Side-chain substitutions in a minibinder against a Nitrosomonas DUF3293 protein

The target is a DUF3293 domain-containing protein from Nitrosomonas, and the sequence used may represent a single domain of it. Its binding site comprises two helical stretches and nearby loop residues, which together present a mix of nonpolar, polar and charged side chains.

Target sequence: MILNNSEISPDLVTNYCRTVYQVGIGVDALNLHIDQYSKPLQELLVLKNVSNAVIVSAYNPFSQIQSHERNLTAHAALLEILRRDTVSIIESKNIDPSGFWADEKSICVFGMNIVTARALGRQFSQNAVVWIGCDAAPRIVLLR

The starting design is a helical minibinder of 63 residues: DYSGLPNLSDEELTEFFRYLFEELDEDEIDKYADEIFAGLDFENKARFMAIFIRVANEVDAEQ

This is the structural model for those sequences.
């Protein structure tokens, strides 16, 4: 684990890094892993003609567990913001393989630069977003 | 103080955000974005974010 000066605990960072980021629904979903190249993800970036993407969740602001209803309300708010723009999005799900954290709904947003991705994550009080650059290897970007 | 920004038209906000992306570095833009979005109600957060996203993409495409 890489130590940093972030306000975010190392245990939370470890949890973010072990999480599986499942982009899409059903049999065609991509299971993404932090720091691991994904050929299907690279192919998806090419298909959408973009160099970048971000996975962002509105669930559990600052990693403070809240009710399912509040999480769904927050997710709907995130969708509303993204629908006002022409960016391409795909539903995703953040899955803790240990089962300690419940699944989190998230959204993979294609064609978004890193400054905008950080601003979006901060607007929903998130500790991190998952950044996908042109190398198609997802990375944790800490917002605090 | 950014309390007057919601009174701007979408065109005026577009020009303002374009200035930020064209003239400032990433750290400065991050700081201003945090300050600008703080205190906005949901409708203005959504409105500002949509414009912010569009302008960022336009500026990136020009480079």
């Amino acid at each position: 684990m890489i130590l940093n000066n972030s306000e975010i605990s190392p245990d939370l960072v470890t949890n973010y890094c072990r999480t599986v980021y499942q982009v899409g629904i059903g049999v065609d979903a991509l299971n993404l892993h932090i720091d691991q190249y994904s050929k299907p993800l690279q192919e998806l970036l090419v298909l959408k003609n973009v160099s970048n993407a971000v996975i962002v969740s509105a669930y559990n602001p600052f990693s403070q567990i809240q009710s399912h209803e509040r999480n769904l309300t927050a997710h709907a708010a995130l969708l509303e913001i993204l629908r006002r723009d022409t960016v391409s999005i795909i539903e995703s799900k953040n899955i803790d393989p240990s089962g300690f954290w419940a699944d989190e709904k998230s959204i993979c947003v294609f064609g978004m630069n890193i400054v905008t991705a950080r601003a979006l994550g901060r607007q929903f009080s998130q500790n991190a977003v998952v950044w996908i650059g042109c190398d198609a290897a997802p990375r944790i970007v800490l917002l605090r | 103080d950014y309390s007057g920004l919601p009174n701007l038209s979408d065109e005026e906000l577009t020009e303002f955000f374009r200035y930020l992306f064209e003239e400032l570095d990433e750290d400065e833009i991050d700081k201003y974005a945090d300050e600008i979005f703080a205190g906005l109600d949901f409708e203005n957060k959504a409105r500002f974010m949509a414009i912010f996203i569009r302008v960022a993409n336009e500026v990136d495409a020009e480079q």

Every structure and every change in binding described here is computed, and none is measured. Each variant is made from, and compared with, the working design, which is the best design up to that point. The target site runs from Ala77 to Val87 and from Gly111 to Gln123, so any residue numbered above 63 belongs to the target.

Changing glutamate 26 to tryptophan, in the binder's second helix, makes predicted binding drop sharply. Glu26 packs against target Val115 and forms a salt bridge with Arg118. Tryptophan keeps the valine contact but loses the salt bridge. A bulky, largely nonpolar ring is probably a poor partner for the arginine's charged end, and the substitution is discarded.

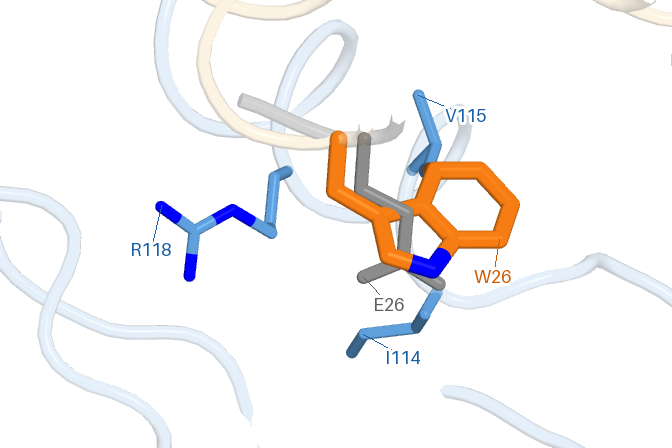
Glutamate 26 to tryptophan beside target Ile114, Val115 and Arg118, with the old side chain in gray, the new one in orange and target residues in blue. Here and below, any dashes link polar atoms that lie close in one sampled model; a bond that most other predictions lack is treated as absent in the text.

According to the model, methionine 49 to tryptophan probably impairs recognition of the target. Met49, in the binder's third helix, lies against target Ile81, Ala119, Leu120 and Gln123, a mostly nonpolar patch that spans both helical stretches. Tryptophan touches the same residues, but binder Phe37 loses its contact with Gln123 and binder Ile53 loses its contact with Thr116. The double ring may be too large to fit without displacing its neighbors. Met49 stays.

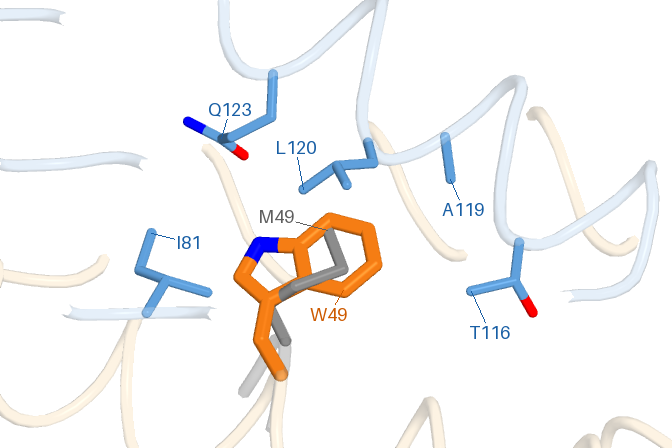
Methionine 49 to tryptophan, with target Ile81, Thr116, Ala119, Leu120 and Gln123.

With phenylalanine 52 changed to methionine, also in the third helix, computed binding gets better. Phe52 rests on target Thr116, whereas methionine reaches both Thr116 and Ala119. Elsewhere, Phe21 in the binder's first helix gains packing on Val115, and binder Asn57 gains a hydrogen bond to the backbone of Gly111. A flexible side chain may follow these small target residues more closely than a rigid ring does, letting the surrounding binder settle. This variant becomes the working design.

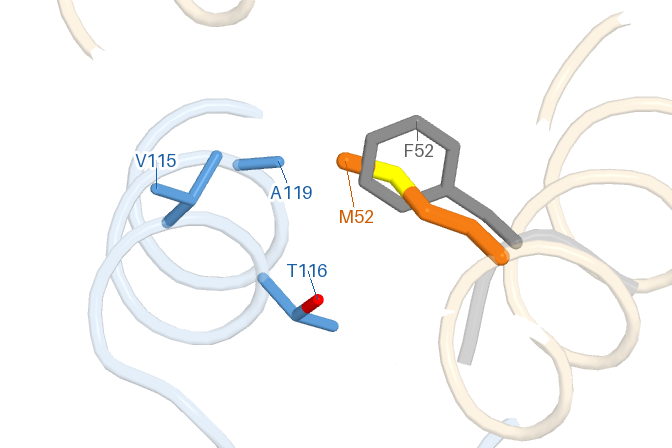
Phenylalanine 52 to methionine, with target Val115, Thr116 and Ala119.

When introduced into the third helix, glutamate 43 to glutamine has little effect on predicted binding. Glu43 forms a salt bridge with target Arg84, which the neutral glutamine only grazes. The bridge therefore appears to contribute little overall, perhaps because target Glu80, close to Glu43 in the starting design, offsets the attraction. The working design is unchanged.

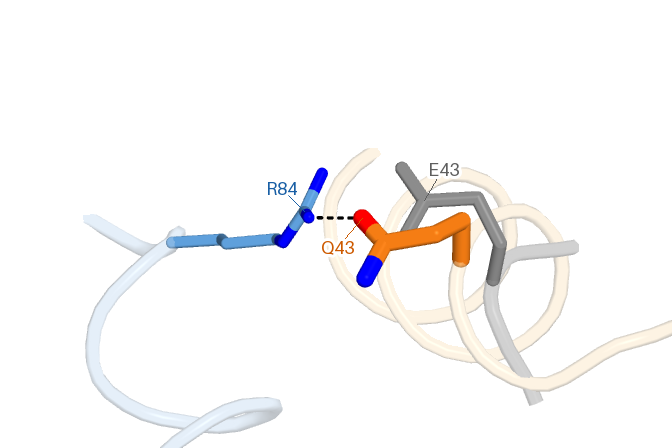
Glutamate 43 to glutamine, with target Arg84.

Methionine 49 to phenylalanine likely favors complex formation, in the model. In the working design, Met49 contacts target Ile81, Ala119 and Leu120. Phenylalanine keeps these and adds Gln123, to which binder Lys45 now also forms a hydrogen bond. The gain comes even though binder Met52 leaves Ala119, Ile53 leaves Thr116 and Asp60 loses its hydrogen bond to Asn113. A single aromatic ring plausibly fills this patch better than methionine while avoiding the bulk of tryptophan. Phe49 is carried forward.

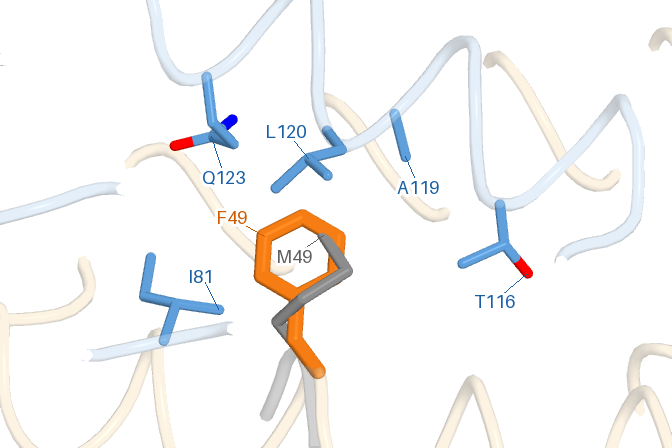
Methionine 49 to phenylalanine, with target Ile81, Thr116, Ala119, Leu120 and Gln123.

The next variant combines aspartate 34 to glutamate with phenylalanine 42 to leucine, and binding to the target rises in the model. In the second helix, Asp34 forms a salt bridge with target Arg122, while the longer glutamate only brushes Arg122 and Gln123. In the third helix, leucine covers the same target residues as Phe42, namely Ala77, Glu80 and Ile81. Binder Lys45 gains packing on Ile81 and Ile53 on Val87, and the bridge from binder Glu43 to Arg84 disappears. Better nonpolar packing may outweigh the lost charge pairs, but neither substitution is tested alone, so neither can take the credit. Both enter the working design.

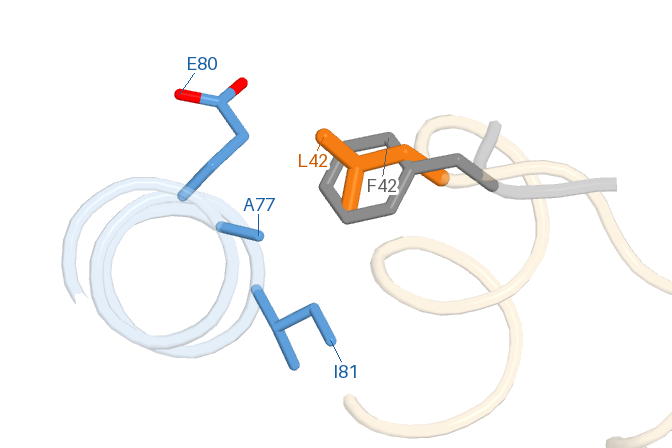
Phenylalanine 42 to leucine, with target Ala77, Glu80 and Ile81.

The model indicates that isoleucine 53 to tyrosine probably impairs recognition. Ile53, in the third helix, packs against the target loop residues Val87 and Met112. Tyrosine retains both, adds Gly111 and forms a hydrogen bond to the backbone of Phe110. Binder Met52 also gains contact with Val115, but Phe49 loses Thr116. The longer side chain may disturb the seating of the helix, although the contacts alone do not clearly explain the decline. Ile53 is retained.

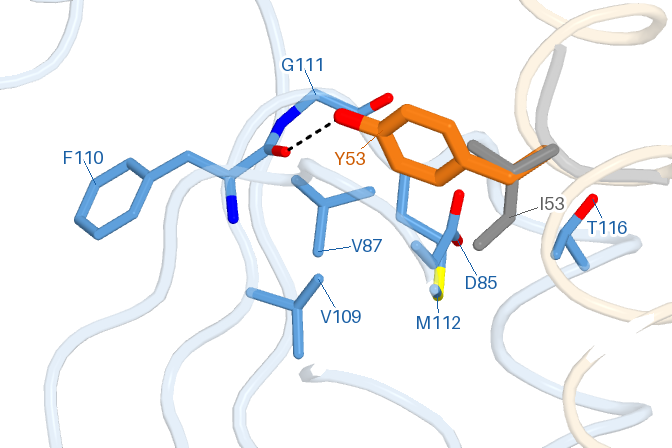
Isoleucine 53 to tyrosine, with target residues including Val87, Phe110, Gly111 and Met112.

For glutamate 43 to alanine, predicted binding stays about where it was. By this stage Glu43 only skims target Arg84, and alanine makes no lasting contact with the target. As with glutamine, removing the charge seems to cost little, which suggests a peripheral position. The substitution is not adopted.

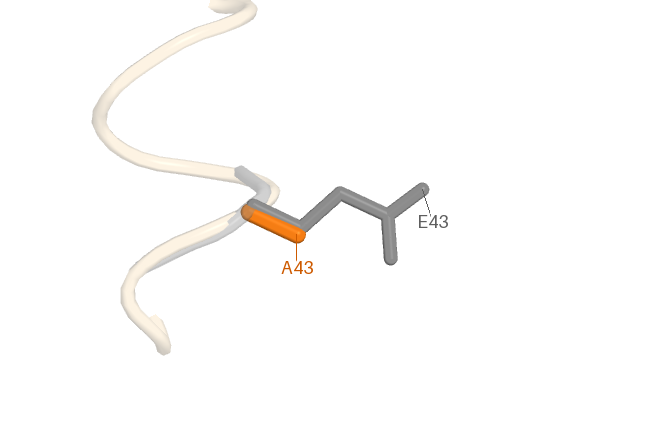
Glutamate 43 to alanine, with no target residue near enough to be drawn.

Introduced into the second helix, alanine 38 to serine has no clear effect on modelled binding. Both side chains make only marginal contact with target Gln123, so the added hydroxyl finds no steady partner on the target. Ala38 remains.

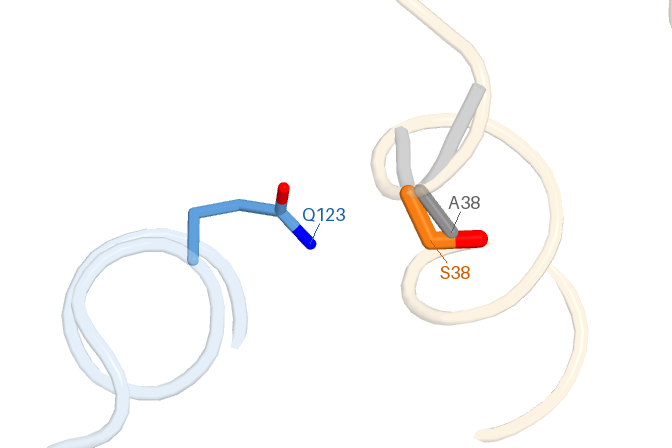
Alanine 38 to serine, with target Gln123.

Alanine 56 to histidine, late in the third helix, is predicted to disfavor complex formation. Ala56 sits at the edge of contact with target Asn113 and Thr116. Histidine packs on Asn113, while binder Phe21 loses its contact with Val115. One reading is that the space here is narrow and the ring holds the binder away from the target. The working design keeps alanine.

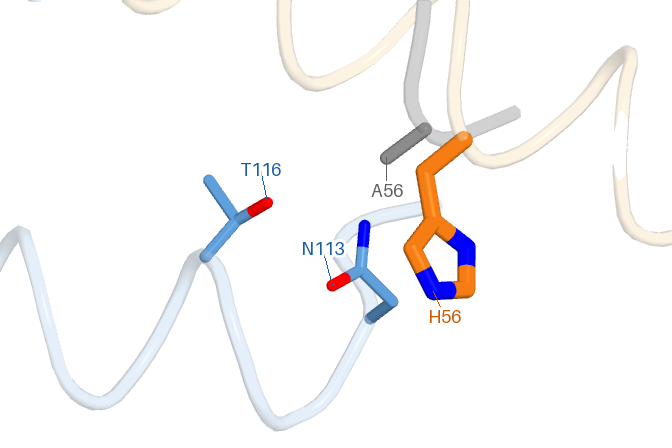
Alanine 56 to histidine, with target Asn113 and Thr116.

On changing phenylalanine 37 to leucine in the second helix, computed binding holds roughly steady. Leucine packs against target Gln123 as phenylalanine does, so that contact apparently needs no aromatic ring. Binder Phe21 loses Val115 and Ala46 loses Arg84, with no evident net cost. Phe37 stays in place.

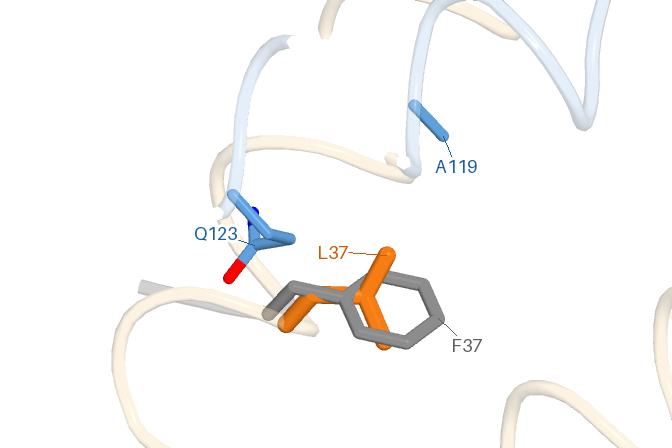
Phenylalanine 37 to leucine, with target Ala119 and Gln123.

By the model's estimate, alanine 38 to threonine probably leaves recognition intact. Threonine turns the marginal contact with target Gln123 into a hydrogen bond. Such a bond may do little more than replace bonds that both groups would otherwise make with water. Like serine, threonine is not carried forward.

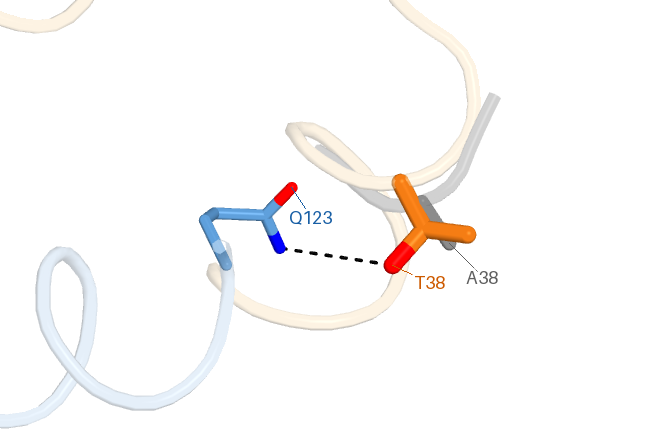
Alanine 38 to threonine, with target Gln123.

In the case of isoleucine 29 to alanine, again in the second helix, expected binding is about the same. Alanine still packs against target Val115, and the surrounding contacts shift. Binder Glu26 moves from Val115 to Ile114, Phe21 gains Asn113 and Lys45 gains packing on Gln123, while Leu42 loses Ala77 and Ala46 loses Arg84. These adjustments may compensate for the smaller side chain. The working design keeps Ile29.

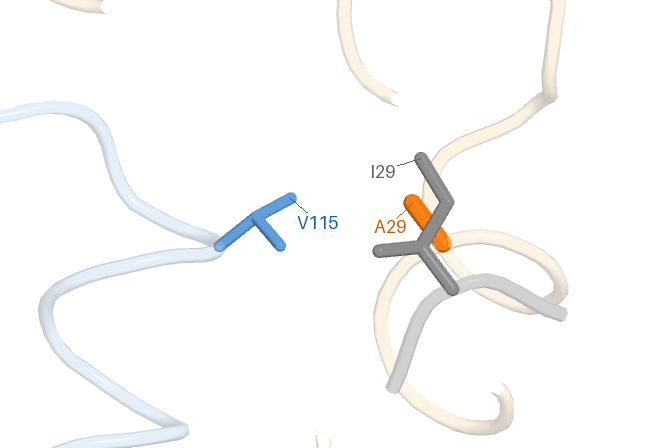
Isoleucine 29 to alanine, with target Val115.

When introduced into the binder, phenylalanine 49 to leucine severely impairs predicted binding. Phe49 in the working design spans target Ile81, Thr116, Ala119, Leu120 and Gln123. Leucine keeps only Ile81, and binder Ala46 also loses Arg84. The shorter, branched side chain appears unable to reach across to the other target helix. Together with the methionine and tryptophan results, this suggests that size and shape matter here as well as nonpolar character. Phe49 is kept.

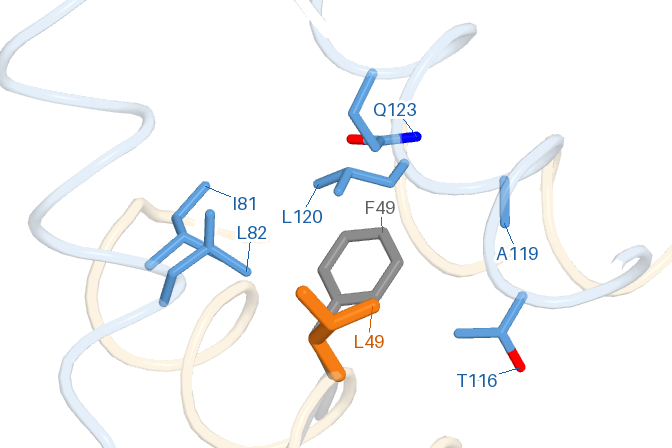
Phenylalanine 49 to leucine, with target residues including Ile81, Thr116, Ala119, Leu120 and Gln123.

Glutamate 26 to glutamine likely leaves complex formation unaffected, according to the model. Glutamine preserves the packing on target Val115 and replaces the salt bridge to Arg118 with a hydrogen bond. The charge itself thus seems dispensable, and the earlier penalty for tryptophan more plausibly reflects its bulk or the loss of any polar contact with the arginine. Glu26 remains.

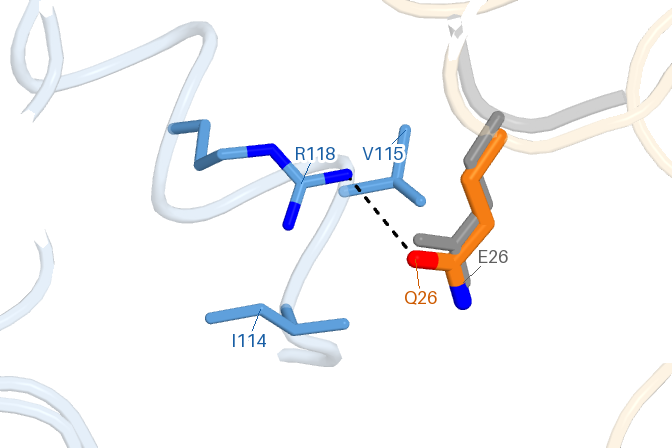
Glutamate 26 to glutamine, with target Ile114, Val115 and Arg118.

After alanine 56 is changed to glutamine, binding to the target drops in the model. Where alanine barely reaches target Asn113 and Thr116, glutamine forms hydrogen bonds to both and packs on Asn113. However, binder Phe21 loses Val115 and Ala46 loses Arg84. The same losses are tolerated in the Leu37 variant, so they are an incomplete explanation. Since histidine also fares worse, limited room at position 56 is the simplest inference. The substitution is discarded.

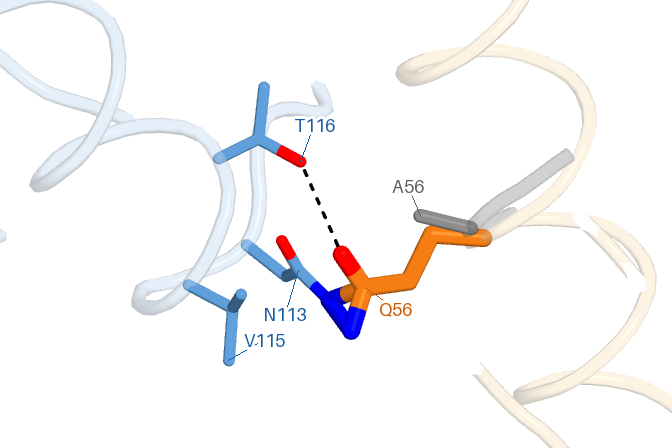
Alanine 56 to glutamine, with target Asn113, Val115 and Thr116.

The best design overall carries phenylalanine 52 to methionine, methionine 49 to phenylalanine, aspartate 34 to glutamate and phenylalanine 42 to leucine. It is predicted to bind far better than the starting design, and its interface is modelled with confidence.

Final sequence: DYSGLPNLSDEELTEFFRYLFEELDEDEIDKYAEEIFAGLDLENKARFFAIMIRVANEVDAEQ

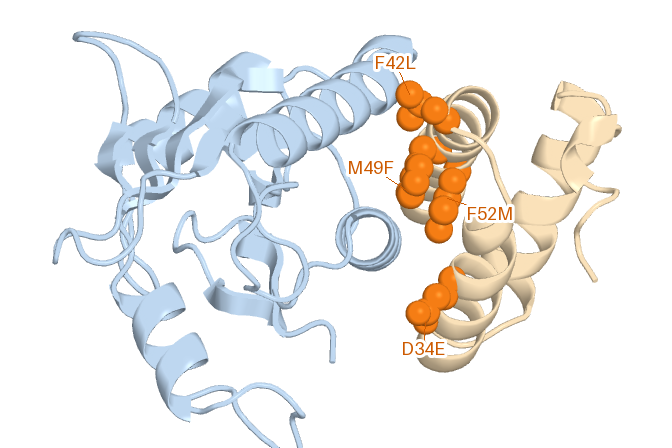
The whole final complex, with the target in pale blue, the binder in pale orange and the side chains that differ from the start as orange spheres.

The predictions favor a binder whose third helix lays well-fitted nonpolar side chains across the two target helices. Position 49 is central and does best with phenylalanine, which spans the surface from target Ile81 to Ala119, Leu120 and Gln123. Around it, the model prefers flexible methionine at 52 against Thr116, isoleucine at 53 against Val87 and Met112, and a small alanine at 56 near Asn113. Leucine at 42 covers Ala77, Glu80 and Ile81, although its benefit is seen only together with glutamate at 34.

On the second helix, the predictions favor glutamate or glutamine at 26, able to rest on target Val115 while making a polar contact with Arg118. Binder Asp30 pairs with Arg118 and Arg122, and Lys45 and Asn57 on the third helix supply hydrogen bonds to Gln123 and the Gly111 backbone, but these positions are untested. Positions 29, 37, 38 and 43 tolerate the substitutions tried. The model argues against tryptophan at 26 or 49, leucine at 49, tyrosine at 53, and histidine or glutamine at 56. On this surface, an added hydrogen bond alone does not ensure better predicted binding, and the fit of the side chain appears to matter more.